The starting design was a 124-residue nanobody modelled against YgiN, a bacterial quinol monooxygenase.

Target sequence: MSQLTVIATMRAKPGKEADLQEHLLRLVPQTRTEAGCIDYDLHRLQEDPSVFVMYENWVDRGELDKHLQMPYMRAFGAALPDLLRSPLELQMLDTLSTPRA

Starting nanobody: QVQLQESGGGLVQPGGSLRLSCAASGFSSNYLAMSWVRQAPGEGREWVSGINYTGDIIDYADSVKGRFTIARDNVKNTLYLLMDSLKSDDTAVYYCAKGIFIGVDGDDNYFISWGQGTQVTVSS

Predicted starting complex, target first:
């Protein structure tokens, strides 16, 4: 089965941008230790610095599901009401192009 | 948008049992974690139980451990809560919710969608 690509979008409350960034940056090294994690890269929208995007690739959906319930992910989830102005968005993507040789 | 519809509530005596169901419909590429959350009259929402997409991670609030069982059927897109040994303290409106995380406090930021609720009344 092909790997799973995920785009996670998080929109910080006014004044919470730095706090959200710090939380997200702490997730990166922890997530990259998971055997099912292929890529886990944090980004911020150039046009709106309150909007953060995690670009992720996972071995399969089961590995993503395990990740989402890791203790550090559940702790992150518990912090989100104080950090986000809207619900976290998660988009599962099918890869249509062939990888570069 | 996912729409959630609870059923199976009703009036039951202490010590009795009920099975709640939650049917999910609508577009969703996100077969995410699902939870039961309840709200007693005059109180805030209390998370009851949650189950991840694959069903191998399950958690319960201490107040219901050993009495309630959560299950999901991903073919039928249905969440269940089997409630045994019901007590008067279990009287509440029970909501199902779908979101990224197994929720712990029922906050809307944990959940993408909510059902309308089903009433469970346990009376002596």
């Amino acid at each position: 089965m092909s790997q799973l690509t995920v785009i996670a979008t998080m929109r910080a409350k006014p004044g919470k941008e730095a706090d959200l960034q710090e939380h997200l940056l702490r997730l990166v090294p922890q997530t990259r230790t998971e055997a099912g994690c292929i890529d886990y890269d944090l980004h911020r929208l150039q046009e709106d610095p309150s909007v953060f995007v995690m670009y992720e690739n996972w071995v399969d959906r089961g590995e993503l599901d395990k990740h989402l319930q890791m203790p550090y992910m559940r702790a992150f989830g518990a912090a989100l009401p104080d950090l986000l102005r809207s619900p976290l968005e998660l988009q599962m993507l099918d890869t249509l192009s062939t990888p570069r040789a | 948008q996912v729409q959630l519809q609870e059923s199976g509530g009703g009036l039951v005596q202490p010590g009795g049992s009920l099975r709640l169901s939650c049917a999910a419909s609508g577009f969703s590429s996100n077969y995410l974690a699902m939870s039961w959350v309840r709200q007693a009259p005059g109180e805030g929402r209390e998370w009851v139980s949650g189950i991840n997409y694959t069903g191998d991670i399950i958690d319960y609030a201490d107040s219901v451990k050993g009495r309630f069982t959560i299950a999901r059927d991903n073919v039928k897109n249905t969440l269940y809560l089997l409630m045994d040994s019901l007590k008067s303290d279990d009287t509440a409106v029970y909501y199902c919710a779908k979101g990224i995380f197994i929720g712990v406090d029922g906050d809307d930021n944990y959940f993408i969608s909510w059902g309308q609720g089903t009433q469970v009344t346990v009376s002596s």

Residues are numbered sequentially along each chain, without an antibody numbering scheme. All structures and binding effects described here were computed, not measured.

The nanobody's CDR2 loop lay against target Arg61, Asp65 and Gln69, and its Asp59 formed a salt bridge with target Arg74. CDR3 covered a more hydrophobic surface: binder Ile100 met target Leu68, Leu88 and Leu90, while binder Phe101 and Tyr110 lay along the helical stretch from target Met73 to Pro81. This design was the first template, meaning the best design so far, from which each mutant was made and against which it was judged.

N52H replaced a CDR2 asparagine that hydrogen-bonded to target Asp65 and rested against Gln69. Predicted affinity was compromised. The mutant could not be placed reliably, perhaps because the larger ring could not reproduce the amide's hydrogen-bond geometry.

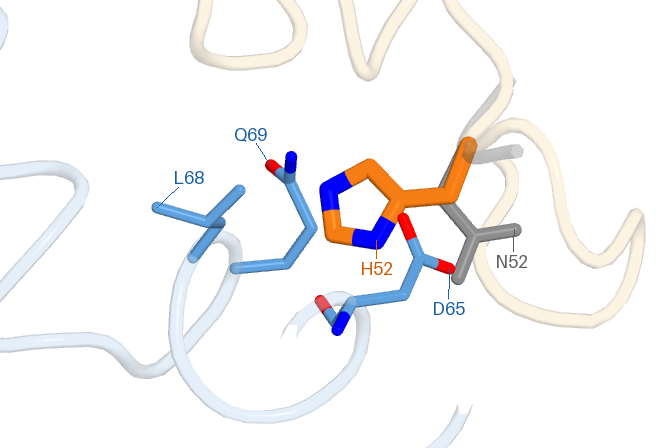
N52H overlaid on the template's pose, with the old side chain gray, the new one orange, and target Asp65, Leu68 and Gln69 blue. Here and below, any dashes link polar atoms that lie close in one sampled model; a bond that most other predictions lack is treated as absent in the text.

I57W+D107S changed a CDR2 contact with target Gln69 and a CDR3 contact with target Pro81. This mutant was a weaker binder in the prediction. Its position was uncertain; tryptophan may have been too bulky, but neither edit was tested alone.

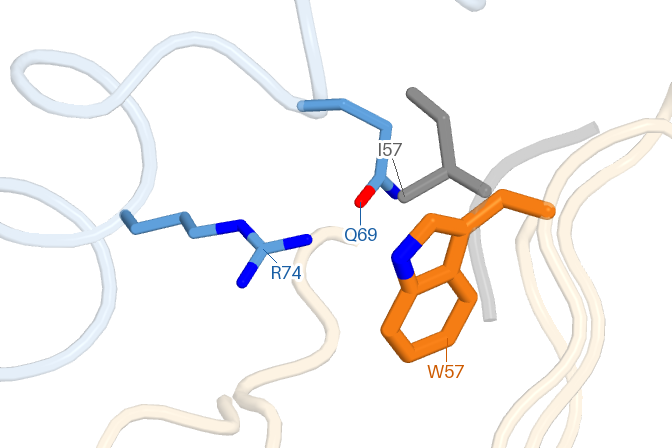
I57W beside target Gln69 and Arg74.

Y53W+I100Y+D107S altered residues that lay against target Arg61, the three leucines and Pro81, respectively. Computed binding was enhanced, and this mutant became the template. Binder Trp53 added packing against target Asp65, while Ser107 only grazed target Pro81. Binder Tyr100 kept target Leu88 and Leu90 and hydrogen-bonded to the Leu90 backbone, as binder Phe101 took over the Leu68 contact. Larger aromatics plausibly fitted the surface better, although the gain belonged to the set.

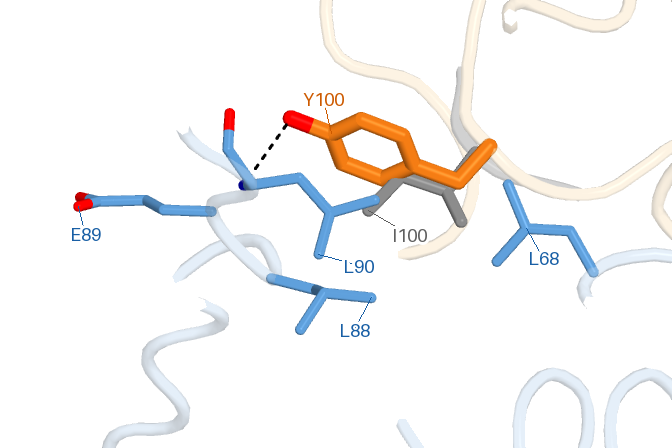
I100Y among target Leu68, Leu88, Glu89 and Leu90.

Y100F removed the hydroxyl that reached the backbone of target Leu90. Without it, modelled binding appeared diminished. Phenylalanine retained the packing against target Leu88 and Leu90 and the backbone hydrogen bond to Gln69, suggesting that the hydroxyl itself was useful in this template. Even a hydrophobic patch can offer polar partners along its backbone.

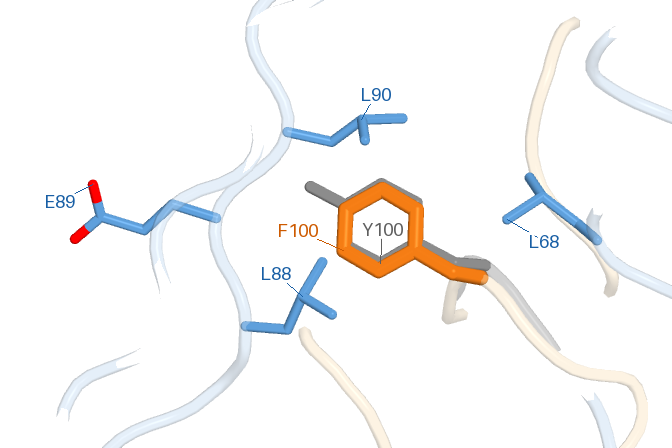
Y100F with target Leu68, Leu88, Glu89 and Leu90.

W53D+D59Q+I102Y replaced the ring on target Arg61 and Asp65, the salt-bridge partner of Arg74, and a CDR3 residue against Gln69 and Arg74. Together, the edits hurt predicted binding badly. No dependable pose emerged. An acid beside target Asp65 and the loss of a charge pair were both plausible costs.

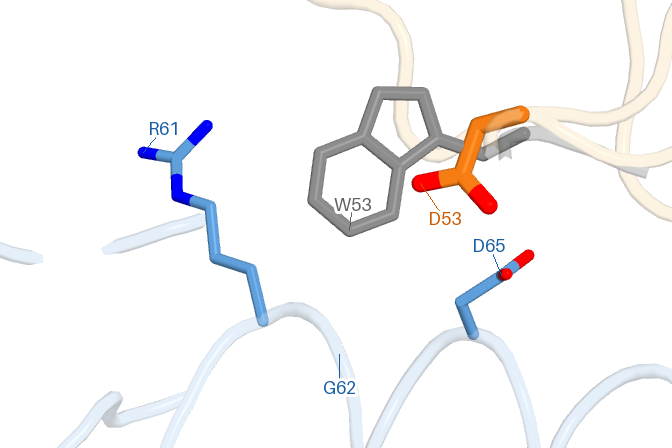
W53D overlaid on the template's pose near target Arg61, Gly62 and Asp65.

F101Y added a hydroxyl to the CDR3 ring nestled among target Leu68, Met73, Gly77 and Leu88. The predicted outcome was a large loss of affinity. The new contacts could not be established, but this nonpolar pocket probably offered the hydroxyl neither room nor a partner to repay the cost of leaving water.

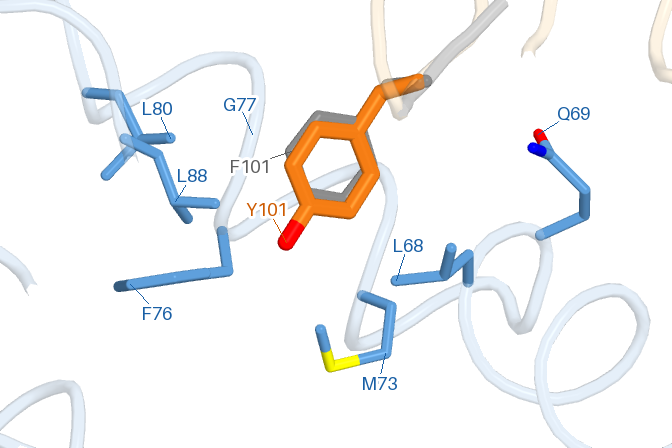
F101Y among target residues including Leu68, Met73, Phe76 and Leu88.

N30W enlarged a CDR1 residue that only brushed target Arg61. Predicted affinity was essentially unaltered, and the edit was not kept. The tryptophan found no lasting contact, so its extra surface apparently went unused.

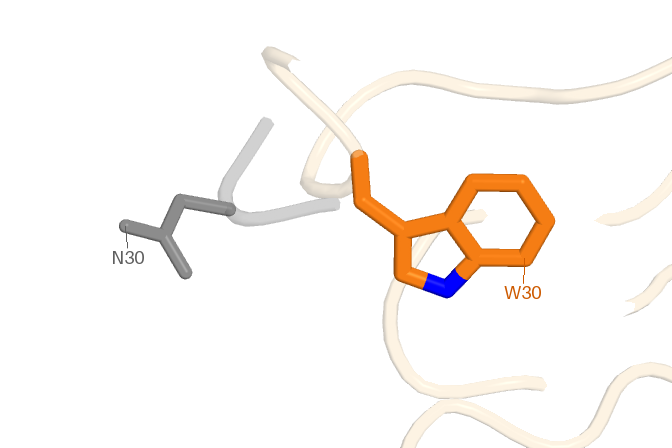
N30W, with the template overlaid on the mutant's pose and no target residue near enough to draw.

Y100M exchanged the ring on target Leu88 and Leu90 for a flexible hydrophobic chain. The mutant was computed to be a weaker binder. It had no well-defined placement, but alongside the phenylalanine result it suggested that hydrophobicity alone could not replace tyrosine.

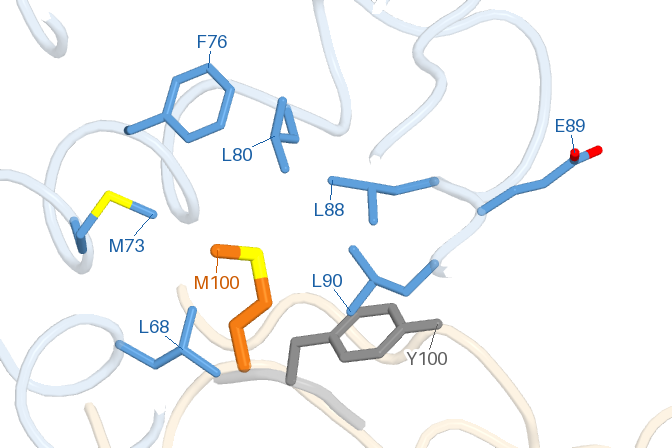
Y100M near target residues including Leu68, Phe76, Leu88 and Leu90.

W53H+Y100M removed the same tyrosine and shrank the CDR2 ring against target Arg61 and Asp65. Modelled binding was greatly diminished, with no trustworthy pose. The loss exceeded that for Y100M alone, implying that histidine was a poor substitute for Trp53, at least in this combination.

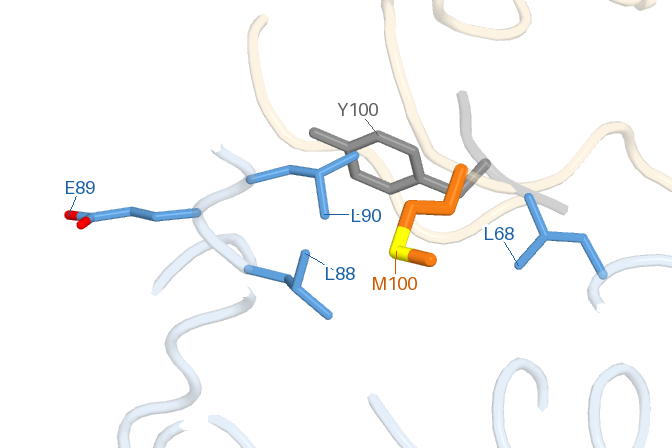
Y100M in the double mutant, with target Leu68, Leu88, Glu89 and Leu90.

I112L reshaped a CDR3 side chain that had no steady hold on the target. Predicted binding appeared unaffected, and the template stayed. Leucine just reached target Pro87, presumably too lightly to matter.

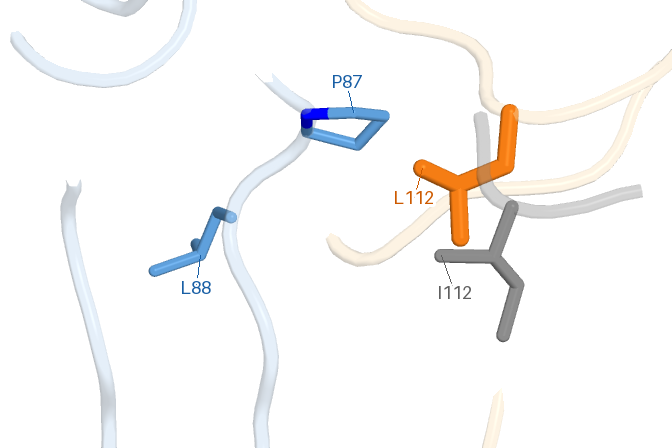
I112L near target Pro87 and Leu88.

S28W+D59Y+F101A changed a CDR1 serine with no stable contact, the acid paired with target Arg74, and the ring in the pocket by target Met73. The combination severely hurt computed binding. The complex was left poorly defined. Emptying the pocket and removing the salt bridge were likely causes, though their shares could not be separated.

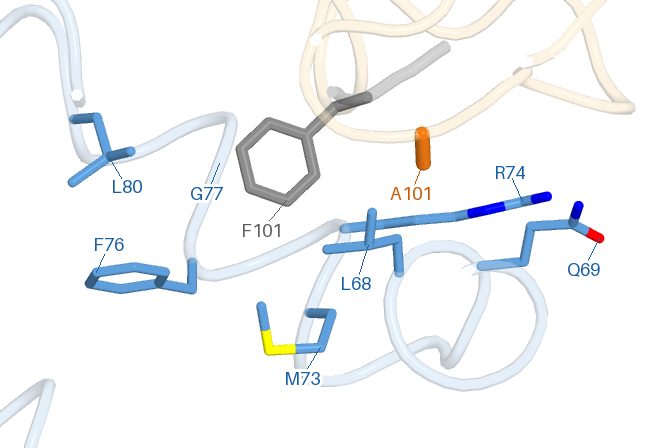
F101A facing target residues including Leu68, Met73, Phe76 and Gly77.

A33D+I102L+S107Y altered a CDR1 alanine grazing target Gln69, the isoleucine against Gln69 and Arg74, and the serine skimming target Pro81. The prediction was a steep loss of affinity. No reliable contacts were available to explain it, although a charge introduced at the cramped edge of an interface can be costly.

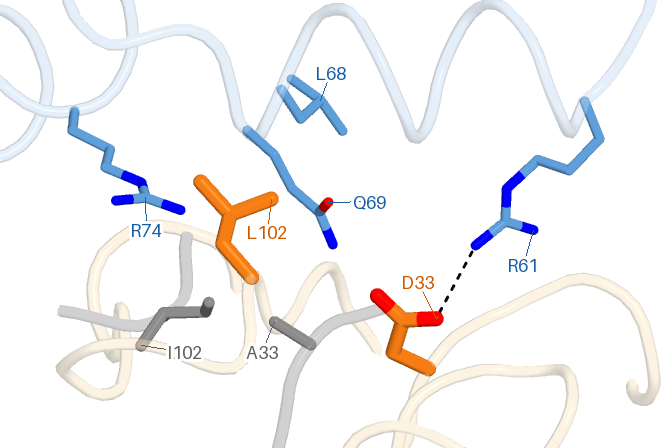
I102L and A33D with target Arg61, Leu68, Gln69 and Arg74.

D108N+N109T changed two CDR3 neighbours, the first with no persistent contact and the second only brushing target Pro81. Predicted affinity improved, and both edits entered the template. Both new residues lightly touched target Gly77 and Ala78, with Thr109 still grazing Pro81, and binder Tyr110 gained a backbone-to-backbone hydrogen bond with target Gly77. Meanwhile, binder Trp53 and Thr54 lost their hydrogen bonds to target Asp65. The benefit may therefore have come from how the loop settled more than from the new side chains' own contacts.

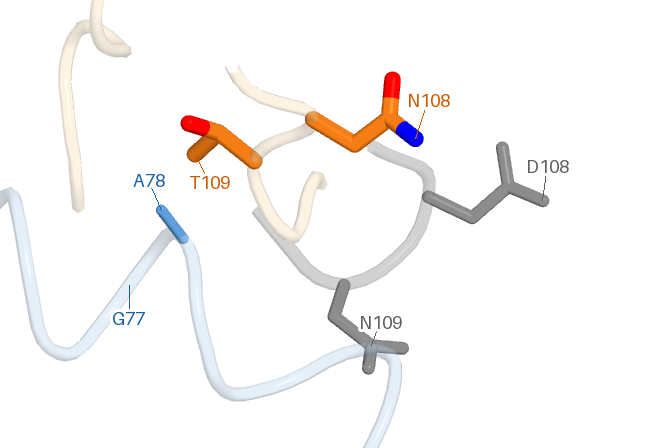
D108N+N109T near target Gly77 and Ala78, with the earlier binder overlaid on the mutant's pose.

I102F put an aromatic ring where isoleucine lay against target Gln69 and Arg74. Modelled binding appeared enhanced, and the edit was carried forward. Phe102 kept both partners and its backbone hydrogen bond to Gln69. Binder Gly103 gained a backbone hydrogen bond to target Arg74, and binder Ile57 reached target Asp65 and Lys66, while binder Asn52 lost its packing on Gln69. A flat ring may have suited the planar amide and guanidinium groups better than a branched chain did.

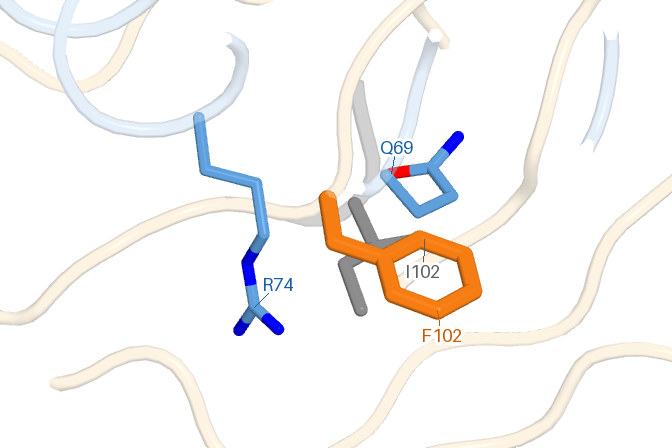
I102F beside target Gln69 and Arg74.

A33P+V104S+Y110N replaced the alanine near target Gln69, a CDR3 valine on target Arg74, and the tyrosine now covering target Leu80, Pro81 and Pro87. These edits hurt predicted binding heavily. No clear arrangement was found; the smaller polar residues probably gave up packing, and proline may have strained CDR1.

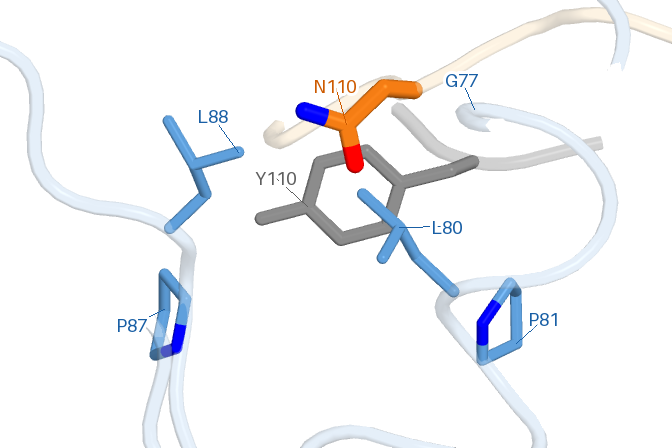
Y110N overlaid on the template's pose near target residues including Leu80, Pro81 and Pro87.

A33P+Y100L changed that same alanine by target Gln69 and the tyrosine on target Leu88 and Leu90. The computed outcome was a large drop in affinity. Pro33 only skimmed target Leu68 and Gln69, while Leu100 packed against Leu68 alone and lost the backbone hydrogen bond to Gln69. Binder Ile57 also left target Asp65 and Lys66. New contacts from binder Tyr31, Leu32 and Asn52 to target Arg61, Leu90 and Asp65, respectively, apparently could not compensate. Either edit might have driven the rearrangement.

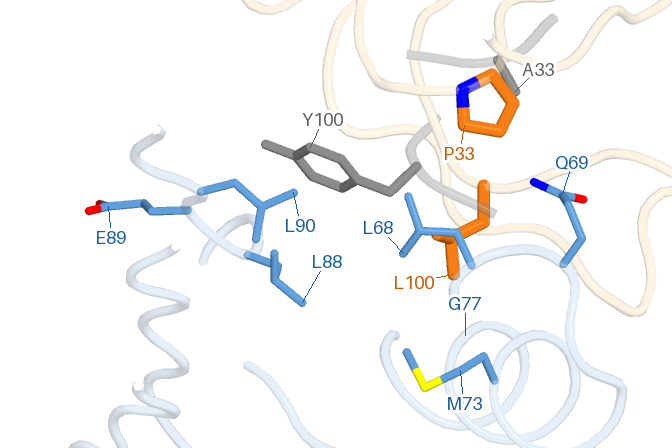
A33P+Y100L with target residues including Leu68, Gln69, Leu88 and Leu90.

V104I+Y110I placed isoleucines at the contacts with target Arg74 and with target Leu80, Pro81 and Pro87. Predicted affinity was severely compromised, and the binding geometry was uncertain. Aromatic rings often stack well on prolines, so a branched chain may have been a poor replacement at binder position 110, though crowding at 104 was also possible.

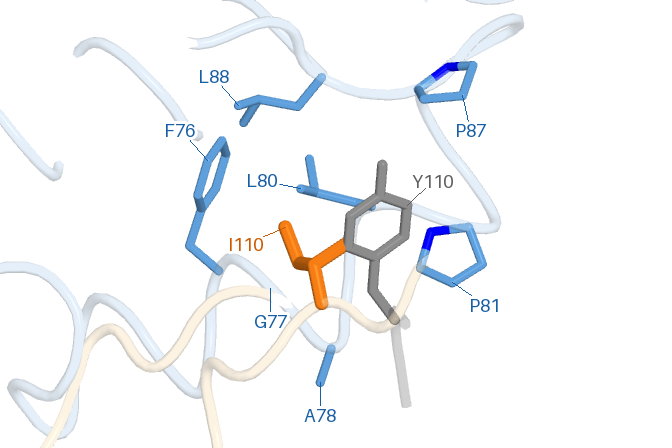
Y110I overlaid on the template's pose by target residues including Leu80, Pro81 and Pro87.

D59Y+F102D+V104I changed three residues gathered around target Arg74, with Phe102 also touching target Gln69. The mutant was predicted to be a far weaker binder. It could not be positioned with confidence. Presumably, a new acid near the arginine did not make up for removing the established salt bridge and the aromatic packing.

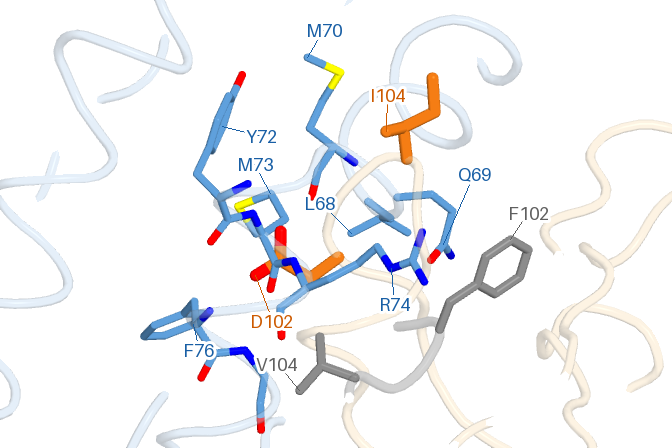
F102D and V104I overlaid on the template's pose near target residues including Gln69, Met73 and Arg74.

Y31F+Y110R edited a CDR1 tyrosine lying on target Arg61, Leu90 and Met92, and the CDR3 tyrosine on target Leu80, Pro81 and Pro87. Computed binding was sharply diminished. With no settled pose the cause stayed open, though a charged arginine seemed ill suited to the leucine and proline surface.

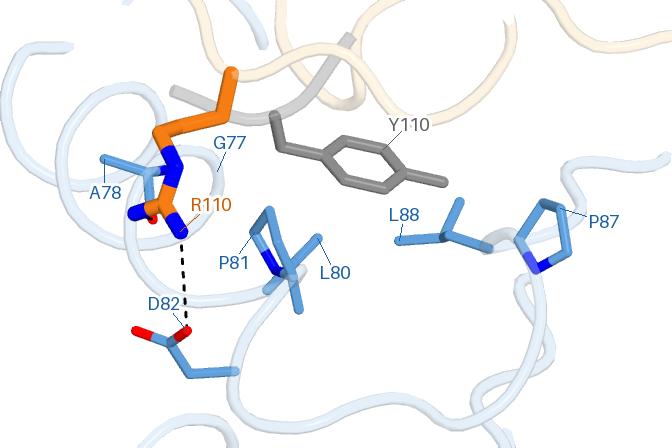
Y110R near target residues including Leu80, Pro81, Asp82 and Pro87.

The best design overall carried Y53W+I100Y+I102F+D107S+D108N+N109T. It was predicted to bind far better than the starting nanobody, with moderate confidence in the modelled interface.

Final sequence: QVQLQESGGGLVQPGGSLRLSCAASGFSSNYLAMSWVRQAPGEGREWVSGINWTGDIIDYADSVKGRFTIARDNVKNTLYLLMDSLKSDDTAVYYCAKGYFFGVDGSNTYFISWGQGTQVTVSS

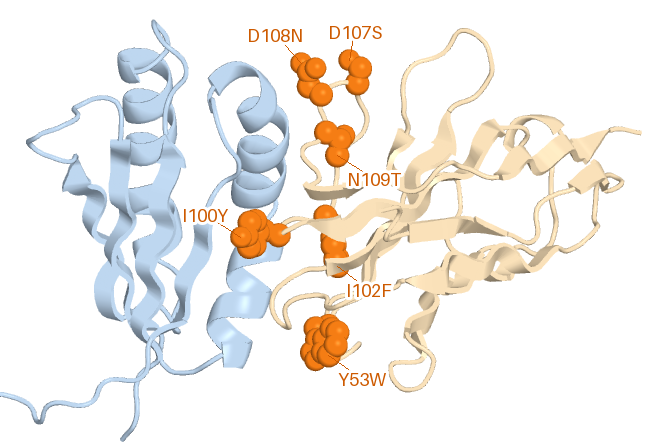
The whole final complex, with the target pale blue, the binder pale orange, and side chains that differ from the start as orange spheres.

The predictions favored a binder with an aromatic-rich CDR3, each ring matched to its site. Position 100 did best as tyrosine over target Leu88 and Leu90, although its hydrogen bond to the Leu90 backbone did not persist in the final model. Position 101 favored phenylalanine in the pocket formed by target Leu68, Met73, Phe76, Gly77 and Leu88. Position 102 preferred phenylalanine to isoleucine against target Gln69 and Arg74. Binder Tyr110 covered target Leu80, Pro81 and Pro87, and every mutant replacing it fared far worse, though each carried other edits too.

Polar contacts framed this core. The binder backbone at 100 and 102 hydrogen-bonded to target Gln69, while binder Asp59, Gly103 and Val104 held target Arg74 through charge, a backbone hydrogen bond and packing; the case for keeping Asp59 and Val104 likewise rested on combined edits. Binder Asn30, Tyr31 and Ile57 extended the interface along the target's helix from Arg61 to Gln69, and asparagine and threonine at binder positions 108 and 109 were favored as a pair.

The predictions argued against adding a hydroxyl at binder position 101, giving up tyrosine at 100, or putting histidine at 52, and, less directly, against trading the interface rings for small or charged side chains. Hydrophobic substitutions at the fringe, at 30 and 112, brought no predicted benefit.